# A nanobody against a Xanthomonas general stress protein

A proline set in a helix is the landmark of this site on the Xanthomonas general stress protein, shown here as a sequence that may cover just one domain. The binder is a nanobody. Every structure and outcome below is a computational prediction, with no binding measurements behind it.

Target: MQFQERSKSIRQLAELIRGVDIAMFTTVSADGRLVSRPLGTQEVEFDGDLWFATAADSPKVAEIAADPRVNVAYASASKNTYVSVAGTARVIHDRAKIDELWSPAMKVFFPGGKDDPNLRLIHVRAESAEYWDGPSGLLGKALYFVMTAVTDDTGSLSDNRVVDLK

Starting nanobody: QVQLQESGGGLVQAGGSLRLSCAVSGSSFSELSFDWYRQAPGKQRELVASLLKEDETEYADSVKGRFTITRDNAKNTVYLQMNSLKPEDTAVYYCHAFLILFPETGSFIAYWGQGTQVTVSS

The two are predicted to dock like this:
Amino acid sequence: MQFQERSKSIRQLAELIRGVDIAMFTTVSADGRLVSRPLGTQEVEFDGDLWFATAADSPKVAEIAADPRVNVAYASASKNTYVSVAGTARVIHDRAKIDELWSPAMKVFFPGGKDDPNLRLIHVRAESAEYWDGPSGLLGKALYFVMTAVTDDTGSLSDNRVVDLK
Amino acid sequence: QVQLQESGGGLVQAGGSLRLSCAVSGSSFSELSFDWYRQAPGKQRELVASLLKEDETEYADSVKGRFTITRDNAKNTVYLQMNSLKPEDTAVYYCHAFLILFPETGSFIAYWGQGTQVTVSS
């Protein structure tokens, strides 16, 4: 297990997922199954958090509320890169963040615009990531962010670690 | 693969006009929606105009009444007509397109051109 600076790992992951328009987003369903669907990615540089738009009445909203564990997978055949991000999600309504993320493409899904009553954001905190960067001469690598989200009542301790598995 | 190539930028005096073109290669032109963005040095990229697949248009307040976005399906080209240009319009202009894949999940693909410089002298 080898550690590297968090900001370098964030930049590496940001580079790998930049321009990948679709991510497969996995949640835990009410019956305990892993279920996935494609979600449109946002054109915001990765900084440790991932953001998606969702409808408030979508089944994944209830799934996240019941079990916040998620996976976000990216595949880019043109870059020959593949990324698996494990993390925890929450569903929020934050107008400042909606304003930051808003694009004309989102109006197709939310005709009421930024004020559409059905518009919600999924916030994913990345806890670990594994990636494979293909035959441009690089071996596959894993990035591992350990976000020890300690929620105890004594003033929580977070531990962020990055692991380069190769 | 969809590719976008802008042209028509250049130097123009204030009050003048330019027409930017965005030539689209690859298939699916009729299925795309289009935007123009601009970015001045040291500033964030901003939306200038949108043209949805259904021909609904939207403009930034700073360009309303001066800029018009259109498409020509026969030439696979999107245009931005820019009239009454001001020094504040100086920026790199980017053609942007998106294709809705799965409406029920909010999935779309985005494409960007390389940009064309517009410079408006006072």

Numbering runs sequentially along each chain rather than by an antibody scheme. Initially, binder D35, L47 and S50 gather around that proline, target P104, while binder E56 and E58 form salt bridges with target K107. The nanobody's CDR3 loop reaches target P38, V108 and F109. Each variant modifies the incumbent, the best design so far, and is compared with it.

## 1. Positions 98 and 106

Changing F to D at position 98 and G to A at position 106, both in CDR3, is predicted to be harmless but no gain. Binder F98 covers target P104, A105 and V108, whereas aspartate reaches only A105. The new alanine rests on target F109, which glycine only grazes, so loss and gain may cancel. The starting design stays.

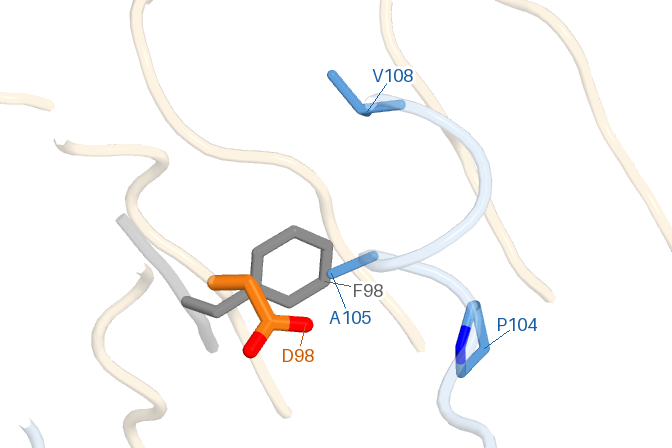
Binder F to D at position 98 beside target P104, A105 and V108, with the old side chain gray, the new orange and target residues blue. Only one of the repeated predictions is pictured each time, with dashes for its possible hydrogen bonds; the discussion ignores those that don't recur across predictions.

## 2. Positions 106 and 107

G to A at position 106 with S to N at position 107 is predicted to weaken binding. Binder S107 hydrogen-bonds to the target's P38 backbone, and asparagine may be too long to substitute. The variant cannot be placed reliably, so this remains a guess.

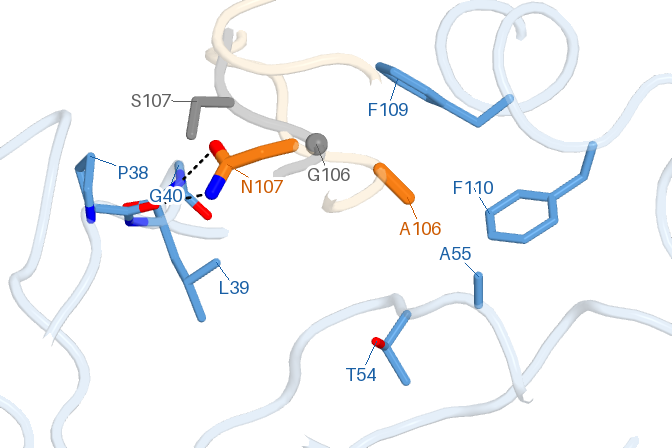
Alanine at binder position 106 and asparagine at 107, with target P38, G40 and F109.

## 3. Positions 106 and 107

With G to F at position 106 and S to L at position 107, the modelled interface deteriorates sharply. Both changes add bulk, and leucine lacks serine's hydrogen-bonding hydroxyl. No dependable binding geometry emerges to show which matters more.

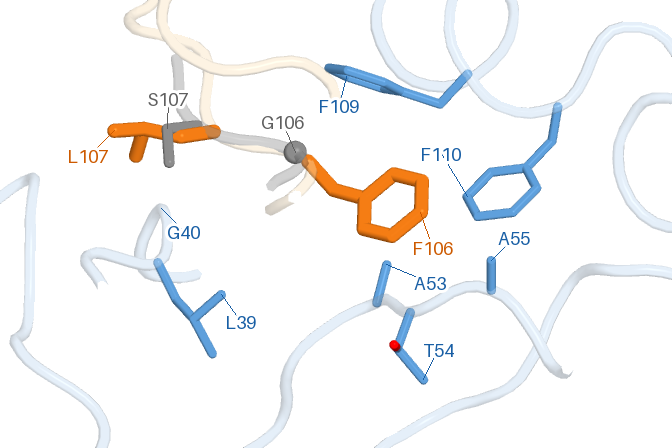
Phenylalanine at binder position 106 and leucine at 107, with target L39, G40 and F109.

## 4. Positions 52 and 107

L to P at position 52, in CDR2, plus S to R at position 107 is predicted to be very harmful. Binder L52 only skims target P104. Proline restricts the backbone, and arginine may crowd the spot where serine meets target P38, but the placement is too uncertain to tell.

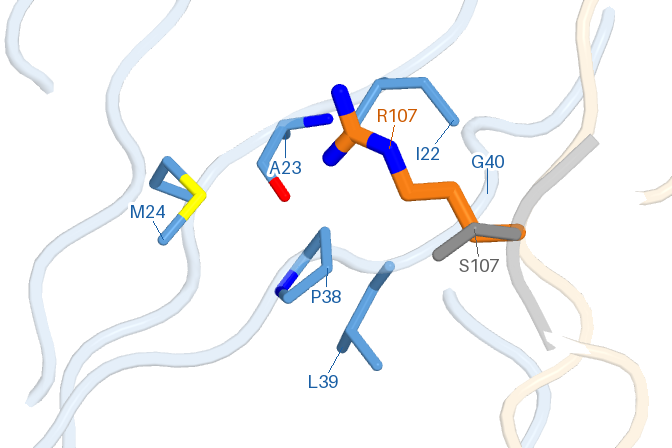
Arginine at binder position 107, laid onto the earlier design's pose, near target I22, M24 and P38.

## 5. Positions 102 and 106

A variant with F to S at position 102, in CDR3, and G to D at position 106 is predicted to bind more weakly. It removes the ring lying on target P38 and introduces a charge near target F109. Either could be costly, though the model settles on no trustworthy arrangement.

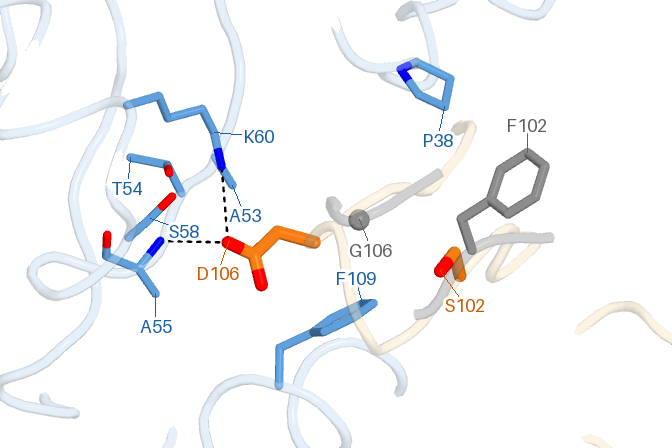
Serine at binder position 102 and aspartate at 106, with target P38, T54 and F109.

## 6. Positions 98 and 105

F to L at position 98 and T to E at position 105, both in CDR3, are together predicted to strengthen binding. The nanobody shifts, and its L98 meets target M106 instead of P104, A105 and V108. Glutamate gives up threonine's hydrogen bond to the target's P38 backbone but forms salt bridges with target R37 and K60. Binder D35 and Y37 gain hydrogen bonds to target S103 and the W102 backbone, respectively. The benefit may come from this broader resettling, and the variant becomes the incumbent.

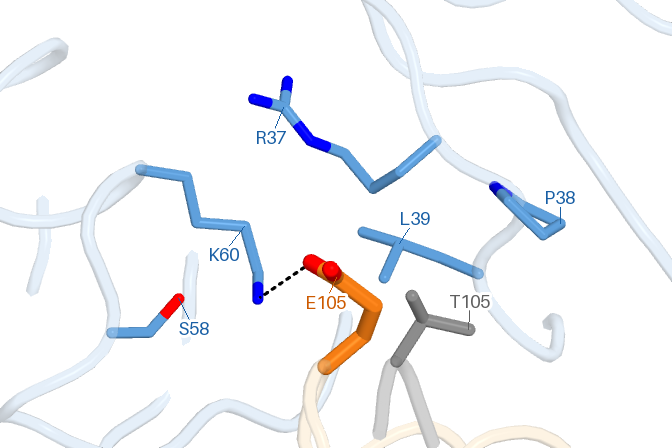
Binder T to E at position 105, with target R37, P38 and K60.

## 7. Positions 33 and 108

S to Y at position 33, in CDR1, and F to N at position 108, in CDR3, leave predicted binding about level. Tyrosine reaches target A105. Asparagine keeps phenylalanine's contact with target F109 but trades M106 and F110 for hydrogen bonding to Q42. The exchange appears even, and neither change is kept.

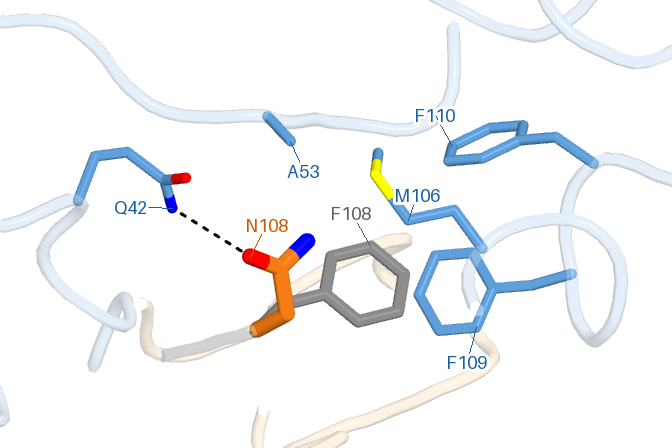
Binder F to N at position 108, with target Q42, M106, F109 and F110.

## 8. Positions 98 and 100

The modelled interface deteriorates with L to I at position 98 and I to T at position 100, both in CDR3. Isoleucine, branching closer to the backbone, meets target S103 and A105 rather than M106. Threonine still touches target F109 but is smaller and more polar. Poorer hydrophobic packing is a plausible cause.

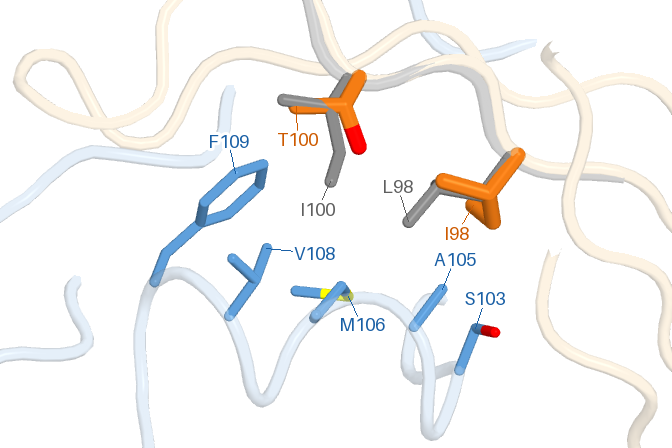
Isoleucine at binder position 98 and threonine at 100, with target A105, M106 and F109.

## 9. Positions 58 and 102

E to Q at position 58, in CDR2, with F to H at position 102 is predicted to be harmful. Neutral glutamine loses the salt bridge to target K107 and most contact with P104. Histidine still lies on target P38, so the lost charge pair is the more visible suspect.

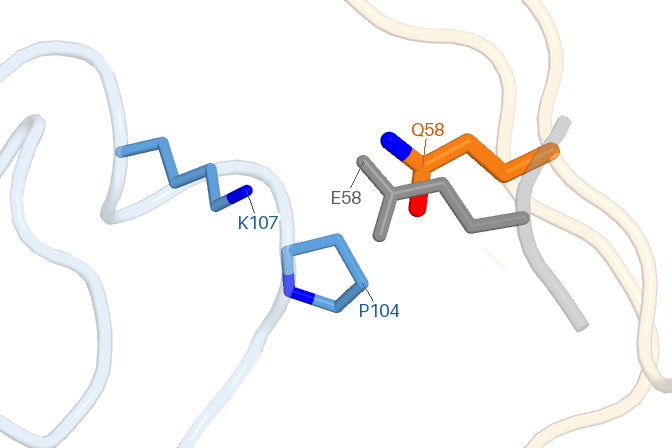
Binder E to Q at position 58, with target P104 and K107.

## 10. Positions 35 and 108

Weaker binding is predicted for D to E at position 35, in CDR1, combined with F to L at position 108. Glutamate retains the hydrogen bond to target S103 and adds one to the A105 backbone, but binder Y37 loses its bond to target W102. Leucine keeps target F109 while releasing M106 and F110. These losses seem to outweigh the additions.

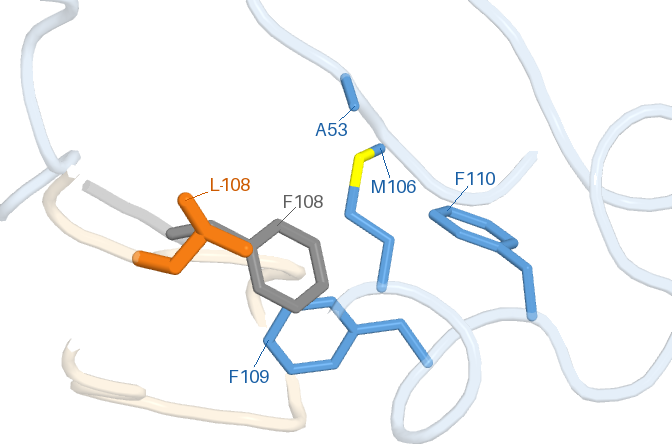
Binder F to L at position 108, with target M106, F109 and F110.

## 11. Positions 104 and 106

With E to R at position 104, in CDR3, and G to A at position 106, the modelled interface improves greatly. Glycine only brushes target A53 and T54, whereas alanine's methyl group nestles against T54, F109 and F110, apparently filling spare room. Neither residue at binder position 104 makes lasting target contact, so contacts cannot explain any effect of the charge reversal. Alanine also appears in variants 1 and 2 without a net gain, suggesting that context matters. Both changes enter the incumbent.

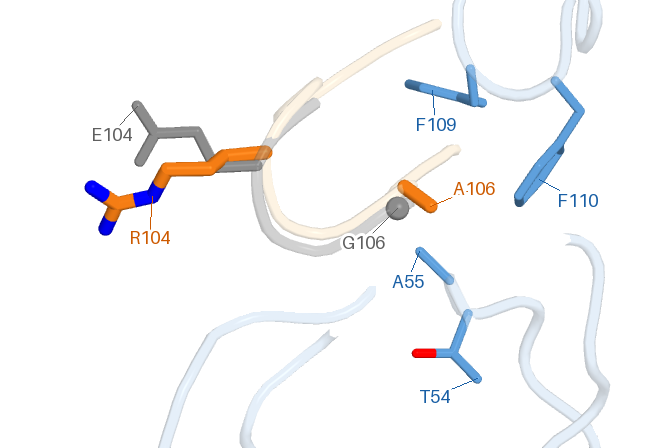
Arginine at binder position 104 and alanine at 106, with target T54, F109 and F110.

## 12. Positions 55 and 102

D to G at position 55, in CDR2, and F to G at position 102 are predicted to weaken binding. Binder position 55 stays clear of the target, while position 102 loses its hold on target P38. The missing ring probably matters, although glycines may also loosen the loops.

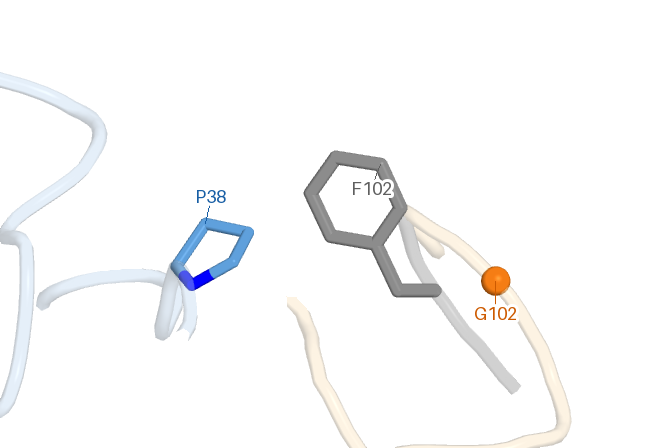
Binder F to G at position 102, beside target P38.

## 13. Positions 58 and 107

The variant carrying E to R at position 58 and S to A at position 107 is predicted to bind far more weakly. Arginine puts a positive charge beside target K107, replacing attraction with likely repulsion. Alanine loses serine's hydrogen bond to the target's G40 backbone and its packing against L39. Both plausibly contribute.

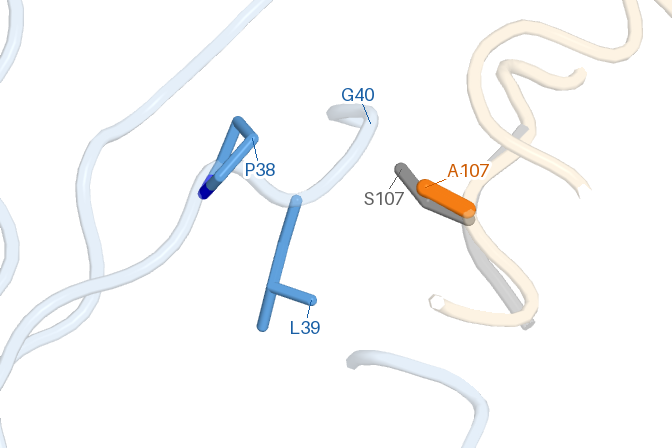
Binder S to A at position 107, with target P38, L39 and G40.

## 14. Positions 105 and 106

E to L at position 105 with A to Q at position 106 is predicted to be helpful. Leucine surrenders the salt bridge to target K60 but lies against R37 and P38. Glutamine keeps alanine's contacts and hydrogen-bonds to the target's A55 backbone, while binder S107 regains its bond to target P38. Closer packing and backbone bonding apparently repay the lost charge pair, and this becomes the incumbent.

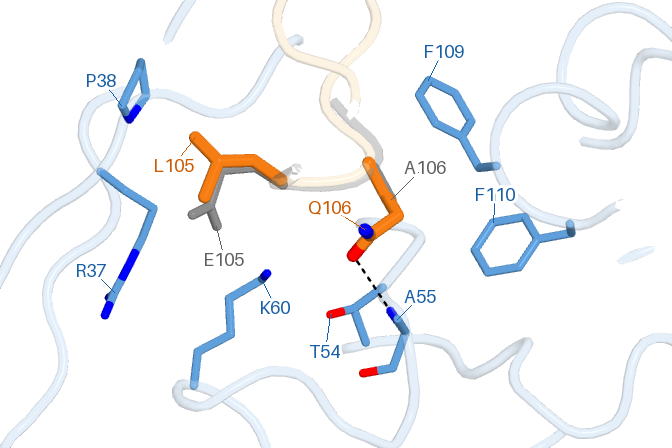
Leucine at binder position 105 and glutamine at 106, with target R37, P38, A55 and F109.

## 15. Positions 52 and 105

L to P at position 52 and L to F at position 105 are predicted to be harmful together. Proline keeps target P104 and adds A105, while phenylalanine keeps target R37 but loses P38. The ring may fit less well than leucine, or proline may strain CDR2.

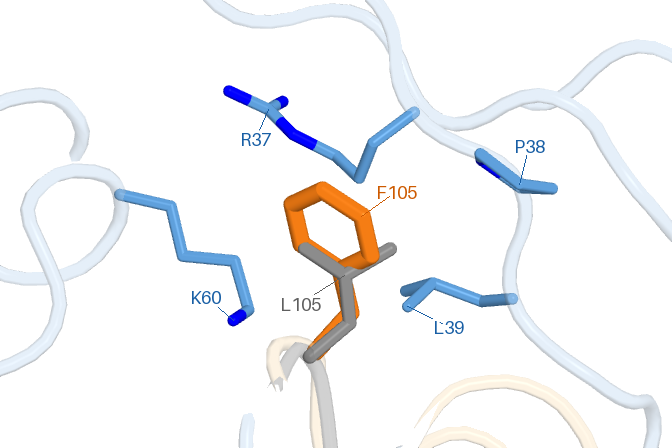
Binder L to F at position 105, with target R37 and P38.

## 16. Positions 107 and 110

For S to T at position 107 and A to P at position 110, both in CDR3, the modelled interface deteriorates. Threonine preserves the hydrogen bond to the target's P38 backbone but loses that to G40. Proline, lacking an amide hydrogen, loses alanine's backbone pairing with target T41. Both probably loosen the loop's grip on this strand region.

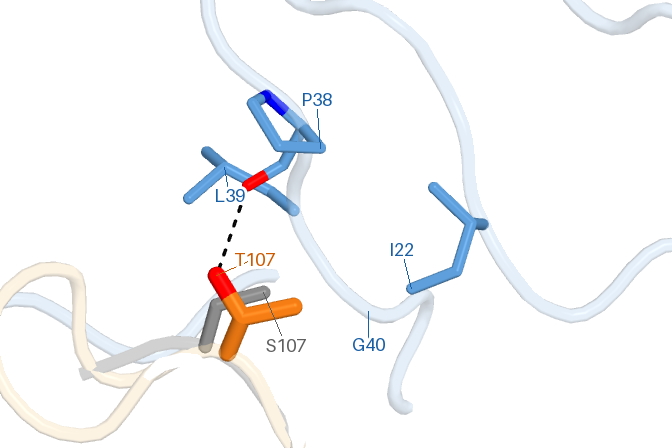
Binder S to T at position 107, with target P38, L39 and G40.

## What the target favors

The best design is variant 14, with binder L98, R104, L105 and Q106 replacing the original residues. Its interface is modelled with confidence, and it is predicted to bind much more tightly than the start.

Final nanobody: QVQLQESGGGLVQAGGSLRLSCAVSGSSFSELSFDWYRQAPGKQRELVASLLKEDETEYADSVKGRFTITRDNAKNTVYLQMNSLKPEDTAVYYCHALLILFPRLQSFIAYWGQGTQVTVSS

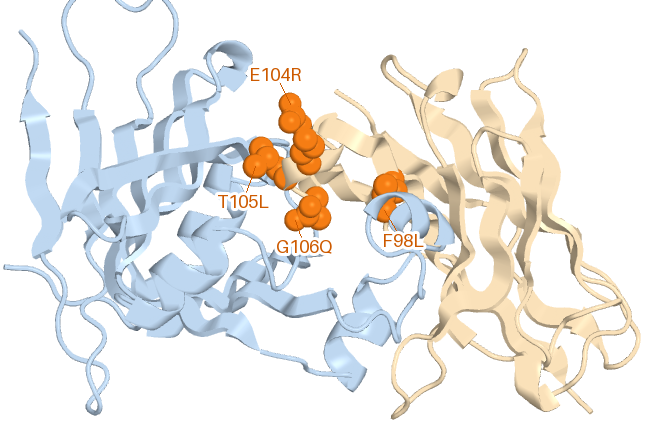
The final complex, target pale blue and binder pale orange, with side chains that differ from the start as orange spheres.

Because changes come in pairs, individual preferences are inferences. Along the target's P38 to T41 stretch, the predictions favor backbone hydrogen bonds from a small serine at binder position 107 and an alanine at 110. Every variant replacing that serine fares worse. Hydrophobic side chains suit the nearby surfaces: binder F102 and L105 on target P38, and binder L98, I100 and F108 around target M106 and F109, although asparagine at 108 appears tolerable. At binder position 106, glutamine combines packing against target F109 and F110 with a hydrogen bond to A55.

Around target P104, the predictions favor keeping binder L47, S50 and L52 as cover, with binder D35 bonded to target S103 and an acidic binder E58 facing target K107. The salt bridge to target K60 appears dispensable. They disfavor removing or reversing the charge at binder position 58, losing the phenylalanine at 102, and placing proline at 52 or 110.